Student: The target is an outer membrane protein from Moritella, possibly a single domain of it.

Its sequence is MKKQLLALTILTALSNNVTADMLGTYFGADVWKSGVDGTLSYNNTDFTTDYEDTYNYRIYAKFEHPIPLIPNVALSLSNIDIEGSSAGENINLKTVDFTLYYEFLDNDIVSLDAGVTWRQLNGTFEDGSTDVSFSGPLPMGYAYGEVGLPMFPLKAFAMINAIGITGDVYGDAEIGLAFMINPGYVLDWSIRAGYRIQQLDFKVDDVKADATIDGVFVGLEGHF

The starting design, a 63-residue minibinder, is QLEPIVKLVQSLISVASQARDILEPFKDNPVARMLIRLLEKPIDILEDIDDELERAARRRRRQ

Computed backbone of the complex, before any changes:
Amino acid sequence: MKKQLLALTILTALSNNVTADMLGTYFGADVWKSGVDGTLSYNNTDFTTDYEDTYNYRIYAKFEHPIPLIPNVALSLSNIDIEGSSAGENINLKTVDFTLYYEFLDNDIVSLDAGVTWRQLNGTFEDGSTDVSFSGPLPMGYAYGEVGLPMFPLKAFAMINAIGITGDVYGDAEIGLAFMINPGYVLDWSIRAGYRIQQLDFKVDDVKADATIDGVFVGLEGHF
Amino acid sequence: QLEPIVKLVQSLISVASQARDILEPFKDNPVARMLIRLLEKPIDILEDIDDELERAARRRRRQ
């Protein structure tokens, strides 16, 4: 069966079985201007990079439904390029996230979600004479919350994905504000701005990371 | 004009600072340390914004 026909059939089935009040779909993209601080090791050889401003991208979608025993689903794709200014160092990290979550509270003012994220991490490290690839799954706890701010078309939000193992942590967290452009429409949009931190404290194959990536981000989110 | 924005910024600083203070006793925990770091940069940014807004408000009262 051709991919185009299958995609059309799936979209048609979703359209026929859904009302706007019973389902919620969020989709968005953001740009993260981030700096890196820390070390990366391969075979017990440490690499410390001078960070440069890097622009990293994330796209995501969330699918919410009214059935209380079935979790909601989120997908996220991220690409992080980290360029060193010395010795031609380059680190690339690609992630694919699957999140299953429940809404514990969702009213017009406050939303609280919690669940689990399965992150598939794929990375490369290059320094002109060394070319290393690594990959691995990273199960994490997930939480998300938001609260509306009176007097303004604004929400404050926070999200965390983290796991602590043997006293170390791998984590990815953000906080920020969302400006609601056209609340109340079937398709509504928000501009998001905030601060994101990612703590990389892990060992995969012969690669060790002890680094922090943090910086401001801005993005656009649609909801229907 | 400036008053609602000043109050918003000061409220955000207060909430973020209280969250950091609640986390401070737990700073031996690496997740708590990460969250403290996450809060400190936005607090600094908001404090700079508050200083600029305070200067702007003072200029308007003198005129």

Where does it sit?

Tutor: On a largely hydrophobic face of the target's strands. The binder's second helix lies across target I160, I175, Y195 and I197, while its first reaches target L177 and the loop residue F152. All structures and outcomes here are computed, and none is measured.

Student: Could you estimate whether I22A/R55P strengthens, weakens or preserves binding?

Tutor: Strengthens, by this estimate. Neither binder position, 22 in the first helix or 55 in the second, keeps steady contact with the target before or after. Binder P30 gains packing against target G167, but the contacts don't really explain the improvement. This becomes the working design.

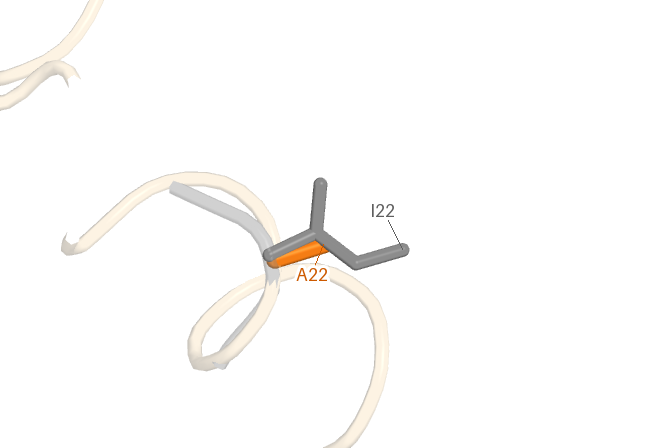
Binder replacement I22A, with no target residue near enough to draw; close-ups show old side chains in gray, new ones in orange and target residues in blue. Here and below, any dashes link polar atoms that lie close in one sampled model; the text counts only contacts that most of the models share.

Student: What is the expected outcome of P30Q/L39R?

Tutor: Probably much diminished binding, with no reliable placement on the target. In the second helix, P30 rests against target G167, D168 and V169, and L39 grazes target I175. Losing the compact proline or bringing a charge near that isoleucine could be responsible. Neither replacement stays.

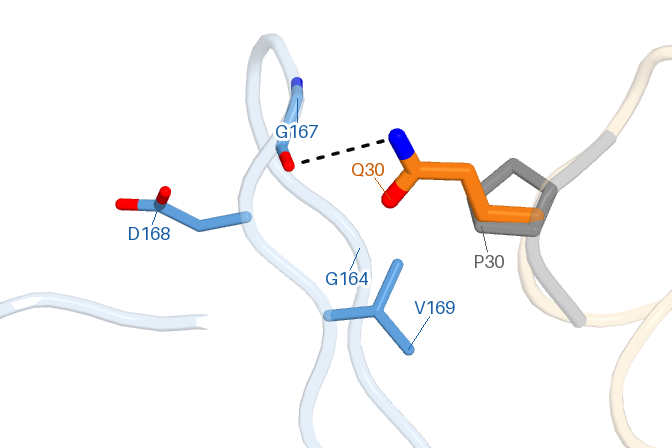
Binder P30Q beside target G164, G167, D168 and V169.

Student: Is binding enhanced by L12Y/P42N?

Tutor: No, it is predicted to be diminished, and the pose becomes uncertain. Binder L12, in the first helix, brushes target L177, while P42, in the second, packs against target Y195. Tyrosine adds bulk and asparagine adds polarity, and either might fit poorly. The working design stands.

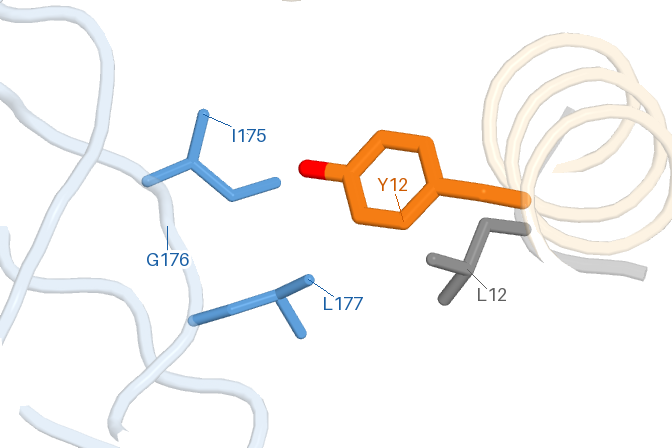
Binder L12Y near target I175, G176 and L177.

Student: Does L35I/K41I strengthen, weaken or preserve binding?

Tutor: Weakens it greatly, by this estimate. Binder L35 lies against target I160 and K41 against target Y195, but the mutant has no dependable pose. Both new side chains branch close to the backbone, which suits a helix less well, and lysine's charge is gone. This pair can't separate those effects, and it is dropped.

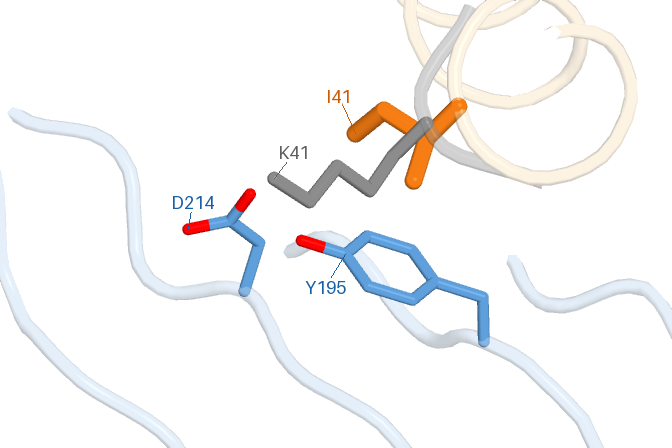
Binder K41I beside target Y195 and D214.

Student: What should we expect from P4Y/L35I?

Tutor: Probably diminished binding, again without a trustworthy pose, so it is set aside. Binder P4, early in the first helix, only skims target F152. L35I appears in both this mutant and the previous one, hinting that target I160 prefers leucine's shape, though the partner replacements could account for both losses.

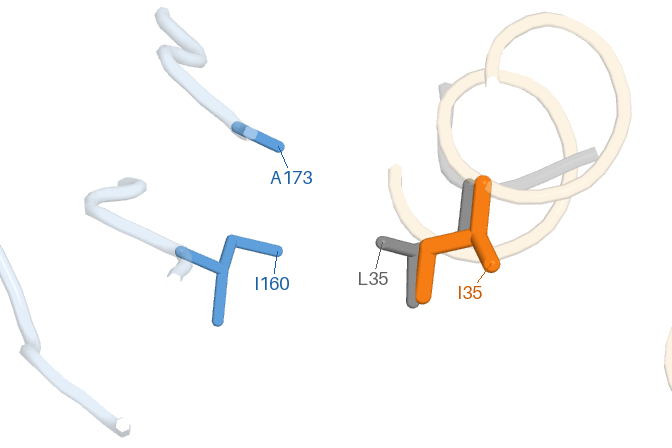
Binder L35I beside target I160 and A173.

Student: Is binding enhanced by L39I/K41N?

Tutor: No, essentially unaltered in the prediction. Binder I39 grazes target I175 just as leucine does. N41 keeps the packing on target Y195 and adds a hydrogen bond to target D214, while binder P30 loses target G167. A new hydrogen bond need not bring a net gain, and we keep the working design.

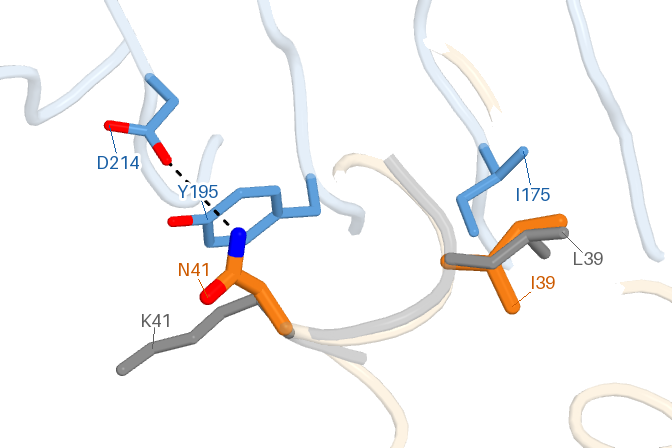
Binder K41N and L39I with target I175, Y195 and D214.

Student: What is your best estimate for M34S: stronger, weaker or preserved binding?

Tutor: Far weaker, by this estimate, with no convincing pose. Binder M34 reaches from the second helix across target I160, G171, I197 and Q199. Glycine has no side chain, so it probably leaves a hollow that flexible methionine fills and short, polar serine cannot. This replacement comes alone, so the loss is its own. M34 stays.

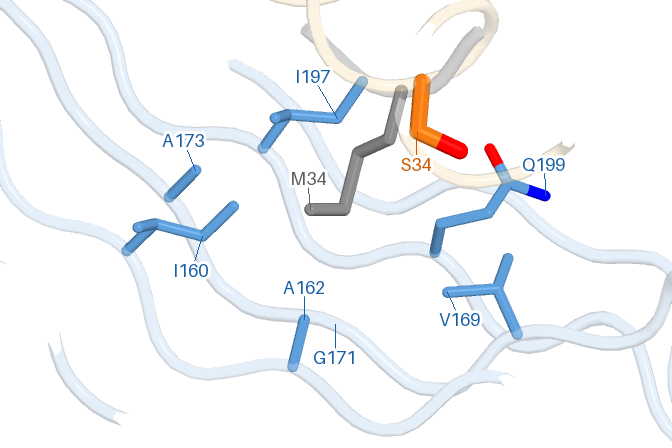
Binder M34S, laid onto the earlier design's pose, with target I160, A162, V169, G171, A173, I197 and Q199.

Student: What is the expected outcome of I5W/L35K?

Tutor: Probably much diminished binding, and the placement is unreliable. Binder I5, in the first helix, packs against target F152, and L35 against target I160. Tryptophan may crowd the loop, or lysine may put a charge against a hydrophobic surface. Both are discarded.

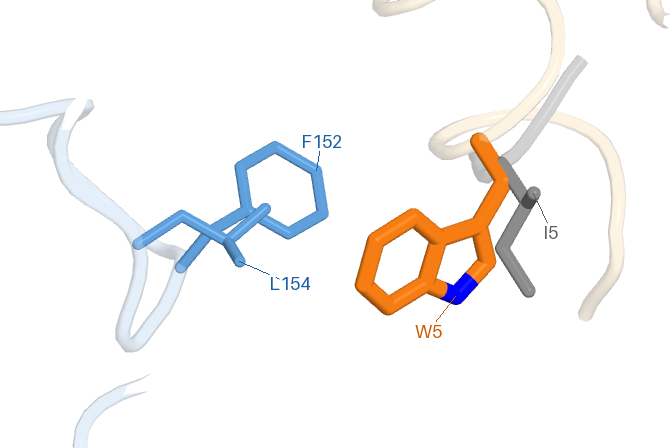
Binder I5W beside target F152 and L154.

Student: Does P42G enhance binding?

Tutor: No, the model has it diminished. Proline packs against target Y195, whereas glycine merely brushes target I175. Binder I45 takes up contact with Y195, apparently without compensating. I infer that this position benefits from a side chain, and glycine may also loosen the helix. It isn't kept.

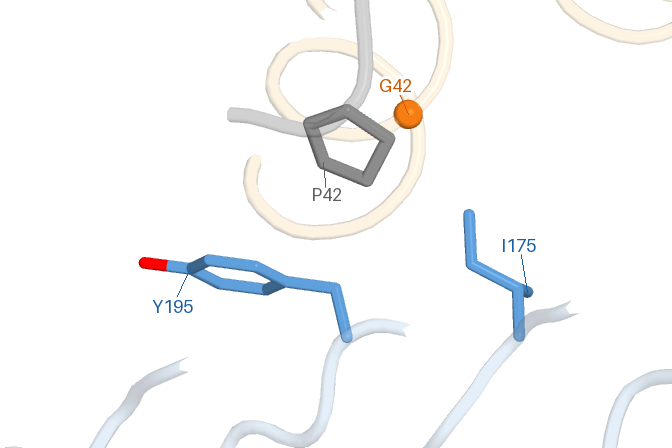
Binder P42G near target I175 and Y195.

Student: Would you estimate that V31L strengthens, weakens or preserves binding?

Tutor: Strengthens, by this estimate. Both side chains, in the second helix, lightly touch target I160, A162 and V169, so the contacts alone don't explain it. Leucine reaches farther and favors a helix more than valine does, and either property might help beside this nonpolar patch. V31L joins the working design.

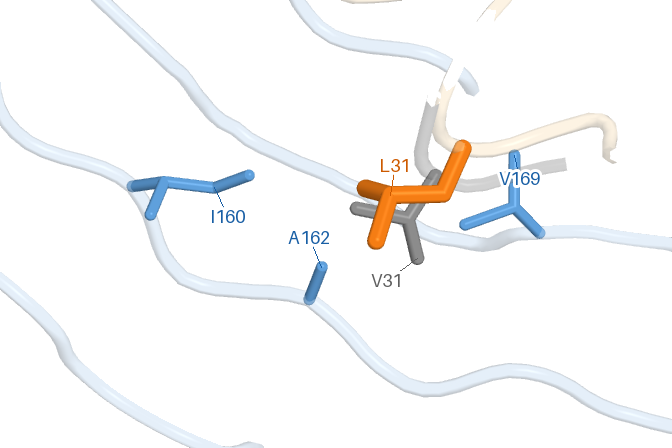
Binder V31L beside target I160, A162 and V169.

Student: What outcome is expected for P42T/R60Q?

Tutor: Probably improved binding. Binder T42 packs against target I175, where proline leans on Y195; position 60 makes no steady contact either way. In the first helix, P4 gains packing on target F152, L8 on L154 and L12 on A156. In the second, M34 loses target I160, L38 loses R196, and R37 loses its hydrogen bond to T212. Threonine's methyl group may suit I175 and let the binder settle differently, but R60Q could contribute. Both carry forward.

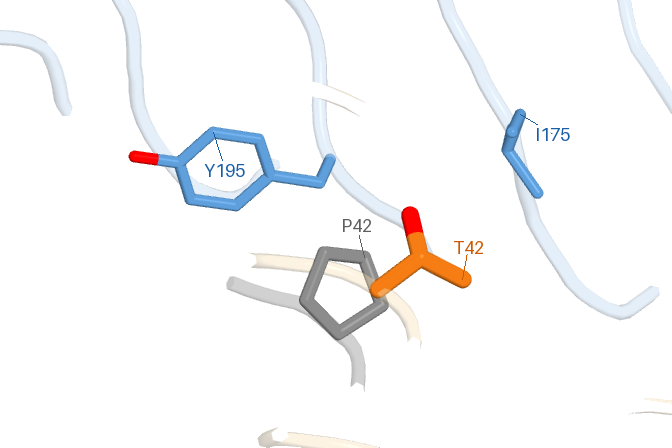
Binder P42T beside target I175 and Y195.

Student: Is binding enhanced by L35D/L46M?

Tutor: No, it is predicted to be greatly diminished, with no credible pose. Binder L35 packs against target I160, while L46, farther along that helix, just reaches target L177. I suspect the aspartate, since burying a charge is costly, although it isn't tested alone. The working design is unchanged.

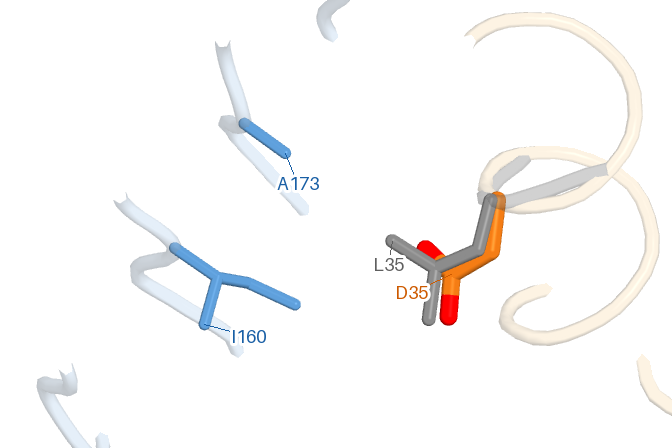
Binder L35D, laid onto the earlier design's pose, near target I160 and A173.

Student: Does L8K/L38F strengthen, weaken or preserve binding?

Tutor: Weakens it sharply, by this estimate, and the pose is in doubt. Binder L8 rests on target L154. L38 sits at the heart of the interface, against target A173, E174, I175, Y195 and I197. A rigid ring may not fit there, and lysine is an unlikely partner for L154. We keep both leucines.

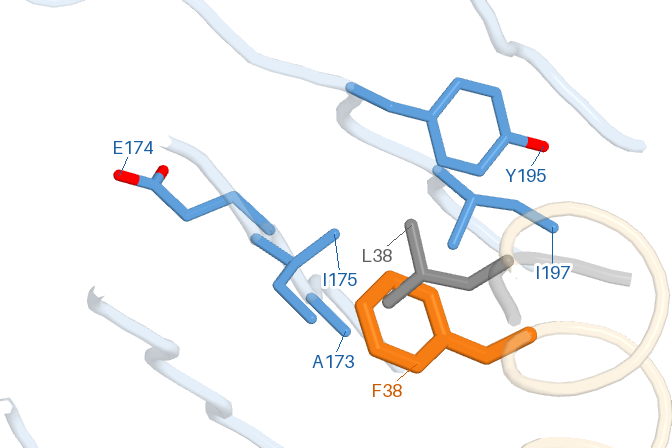
Binder L38F among target A173, E174, I175, Y195 and I197.

Student: What do you expect from K41I alone?

Tutor: Probably much diminished binding. Isoleucine still packs against target Y195, but binder R37 loses its salt bridge with the target's D37 and its packing on target T212, and binder P4 loses target F152. With asparagine tolerated earlier, a polar group near target D214 may matter. K41I could thus explain the L35I/K41I loss without L35I. Lysine stays.

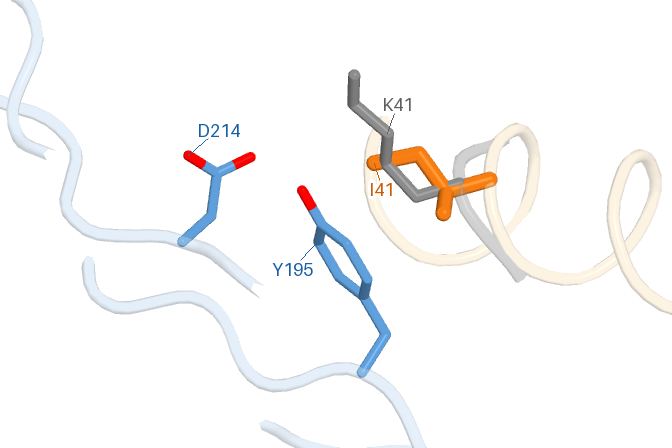
Binder K41I with target Y195 and D214.

Student: Does I5M/Q18T enhance binding?

Tutor: Yes, the prediction is enhanced binding. Binder M5 packs against target F152, as isoleucine does, and position 18, also in the first helix, has no steady contact before or after. Binder L12 trades target A156 for L177, while L8 loses target L154 and L39 loses I175. Flexible methionine may adapt better to the loop, but the credit belongs to the pair, which enters the working design.

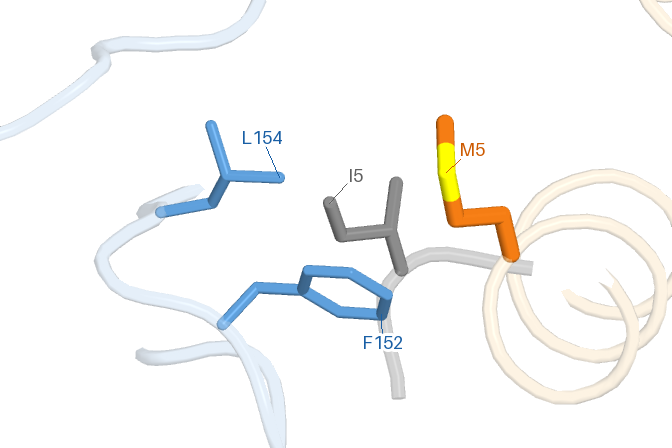
Binder I5M beside target F152 and L154.

Student: By your estimate, does L12Q/K41R strengthen, weaken or preserve binding?

Tutor: Weakens it greatly, by this estimate. Binder Q12 gives up leucine's packing on target L177, while R41 still lies against target Y195. The lost hydrophobic contact is the visible suspect, but arginine's larger head may also fit badly, so polarity alone may not suffice at 41. Neither is adopted.

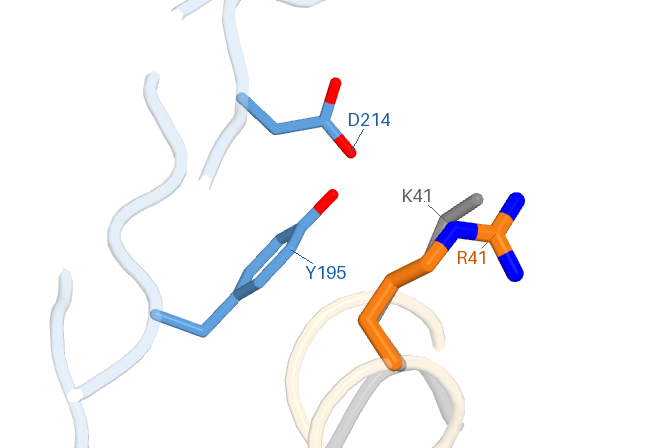
Binder K41R beside target Y195 and D214.

Student: What is the expected outcome of L8A/L38F?

Tutor: Probably much diminished binding, with no secure placement. Binder L8 now packs against target L149 and F152, which alanine may be too short to reach, and L38 still occupies its central site. Both L38F mutants fare badly, but both also replace L8, so the blame remains unassigned. This pair is dropped too.

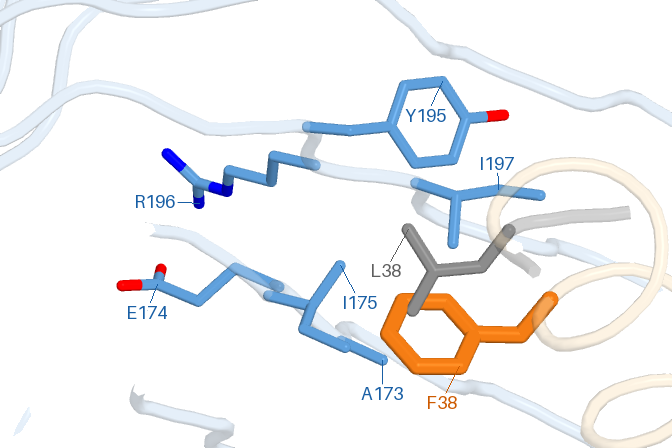
Binder L38F among target A173, E174, I175, Y195, R196 and I197.

Student: Which design is best overall?

Tutor: The one carrying I5M/Q18T/I22A/V31L/P42T/R55P/R60Q. It is predicted to bind far better than the start, with a confidently modelled interface.

Its sequence is QLEPMVKLVQSLISVASTARDALEPFKDNPLARMLIRLLEKTIDILEDIDDELEPAARRQRRQ

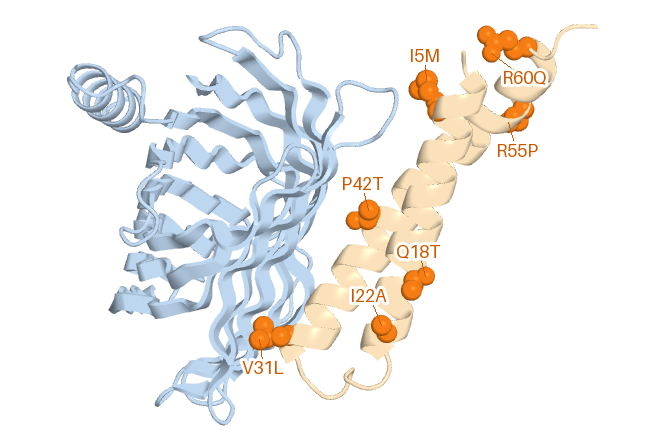
The final complex, with the target in pale blue, the binder in pale orange and side chains that differ from the start as orange spheres.

Student: So what does this target want from a binder?

Tutor: The predictions favor a hydrophobic stripe along the binder's second helix. That means long, flexible M34 over target G171 and I197, L35 on I160, and L38 against A173, I175, Y195 and I197. Binder P30 and L31 cover target V169, with L31 also on A162, while T42 meets target I175 and I45 meets Y195. In the first helix, they favor nonpolar side chains: P4, M5 and L8 around target F152, and L12 on L177.

At the polar edge, binder R37 forms modelled salt bridges with target D37 and D214. Position 41 favors lysine against target Y195, with asparagine apparently tolerated.

The clearest things to avoid are serine at 34, isoleucine at 41 and, less severely, glycine at 42. On the weaker evidence of paired replacements, the predictions also disfavor charges at 8 or 35, large rings at 5, 12 or 38, and giving up P30 or the leucines at 8, 12 and 35.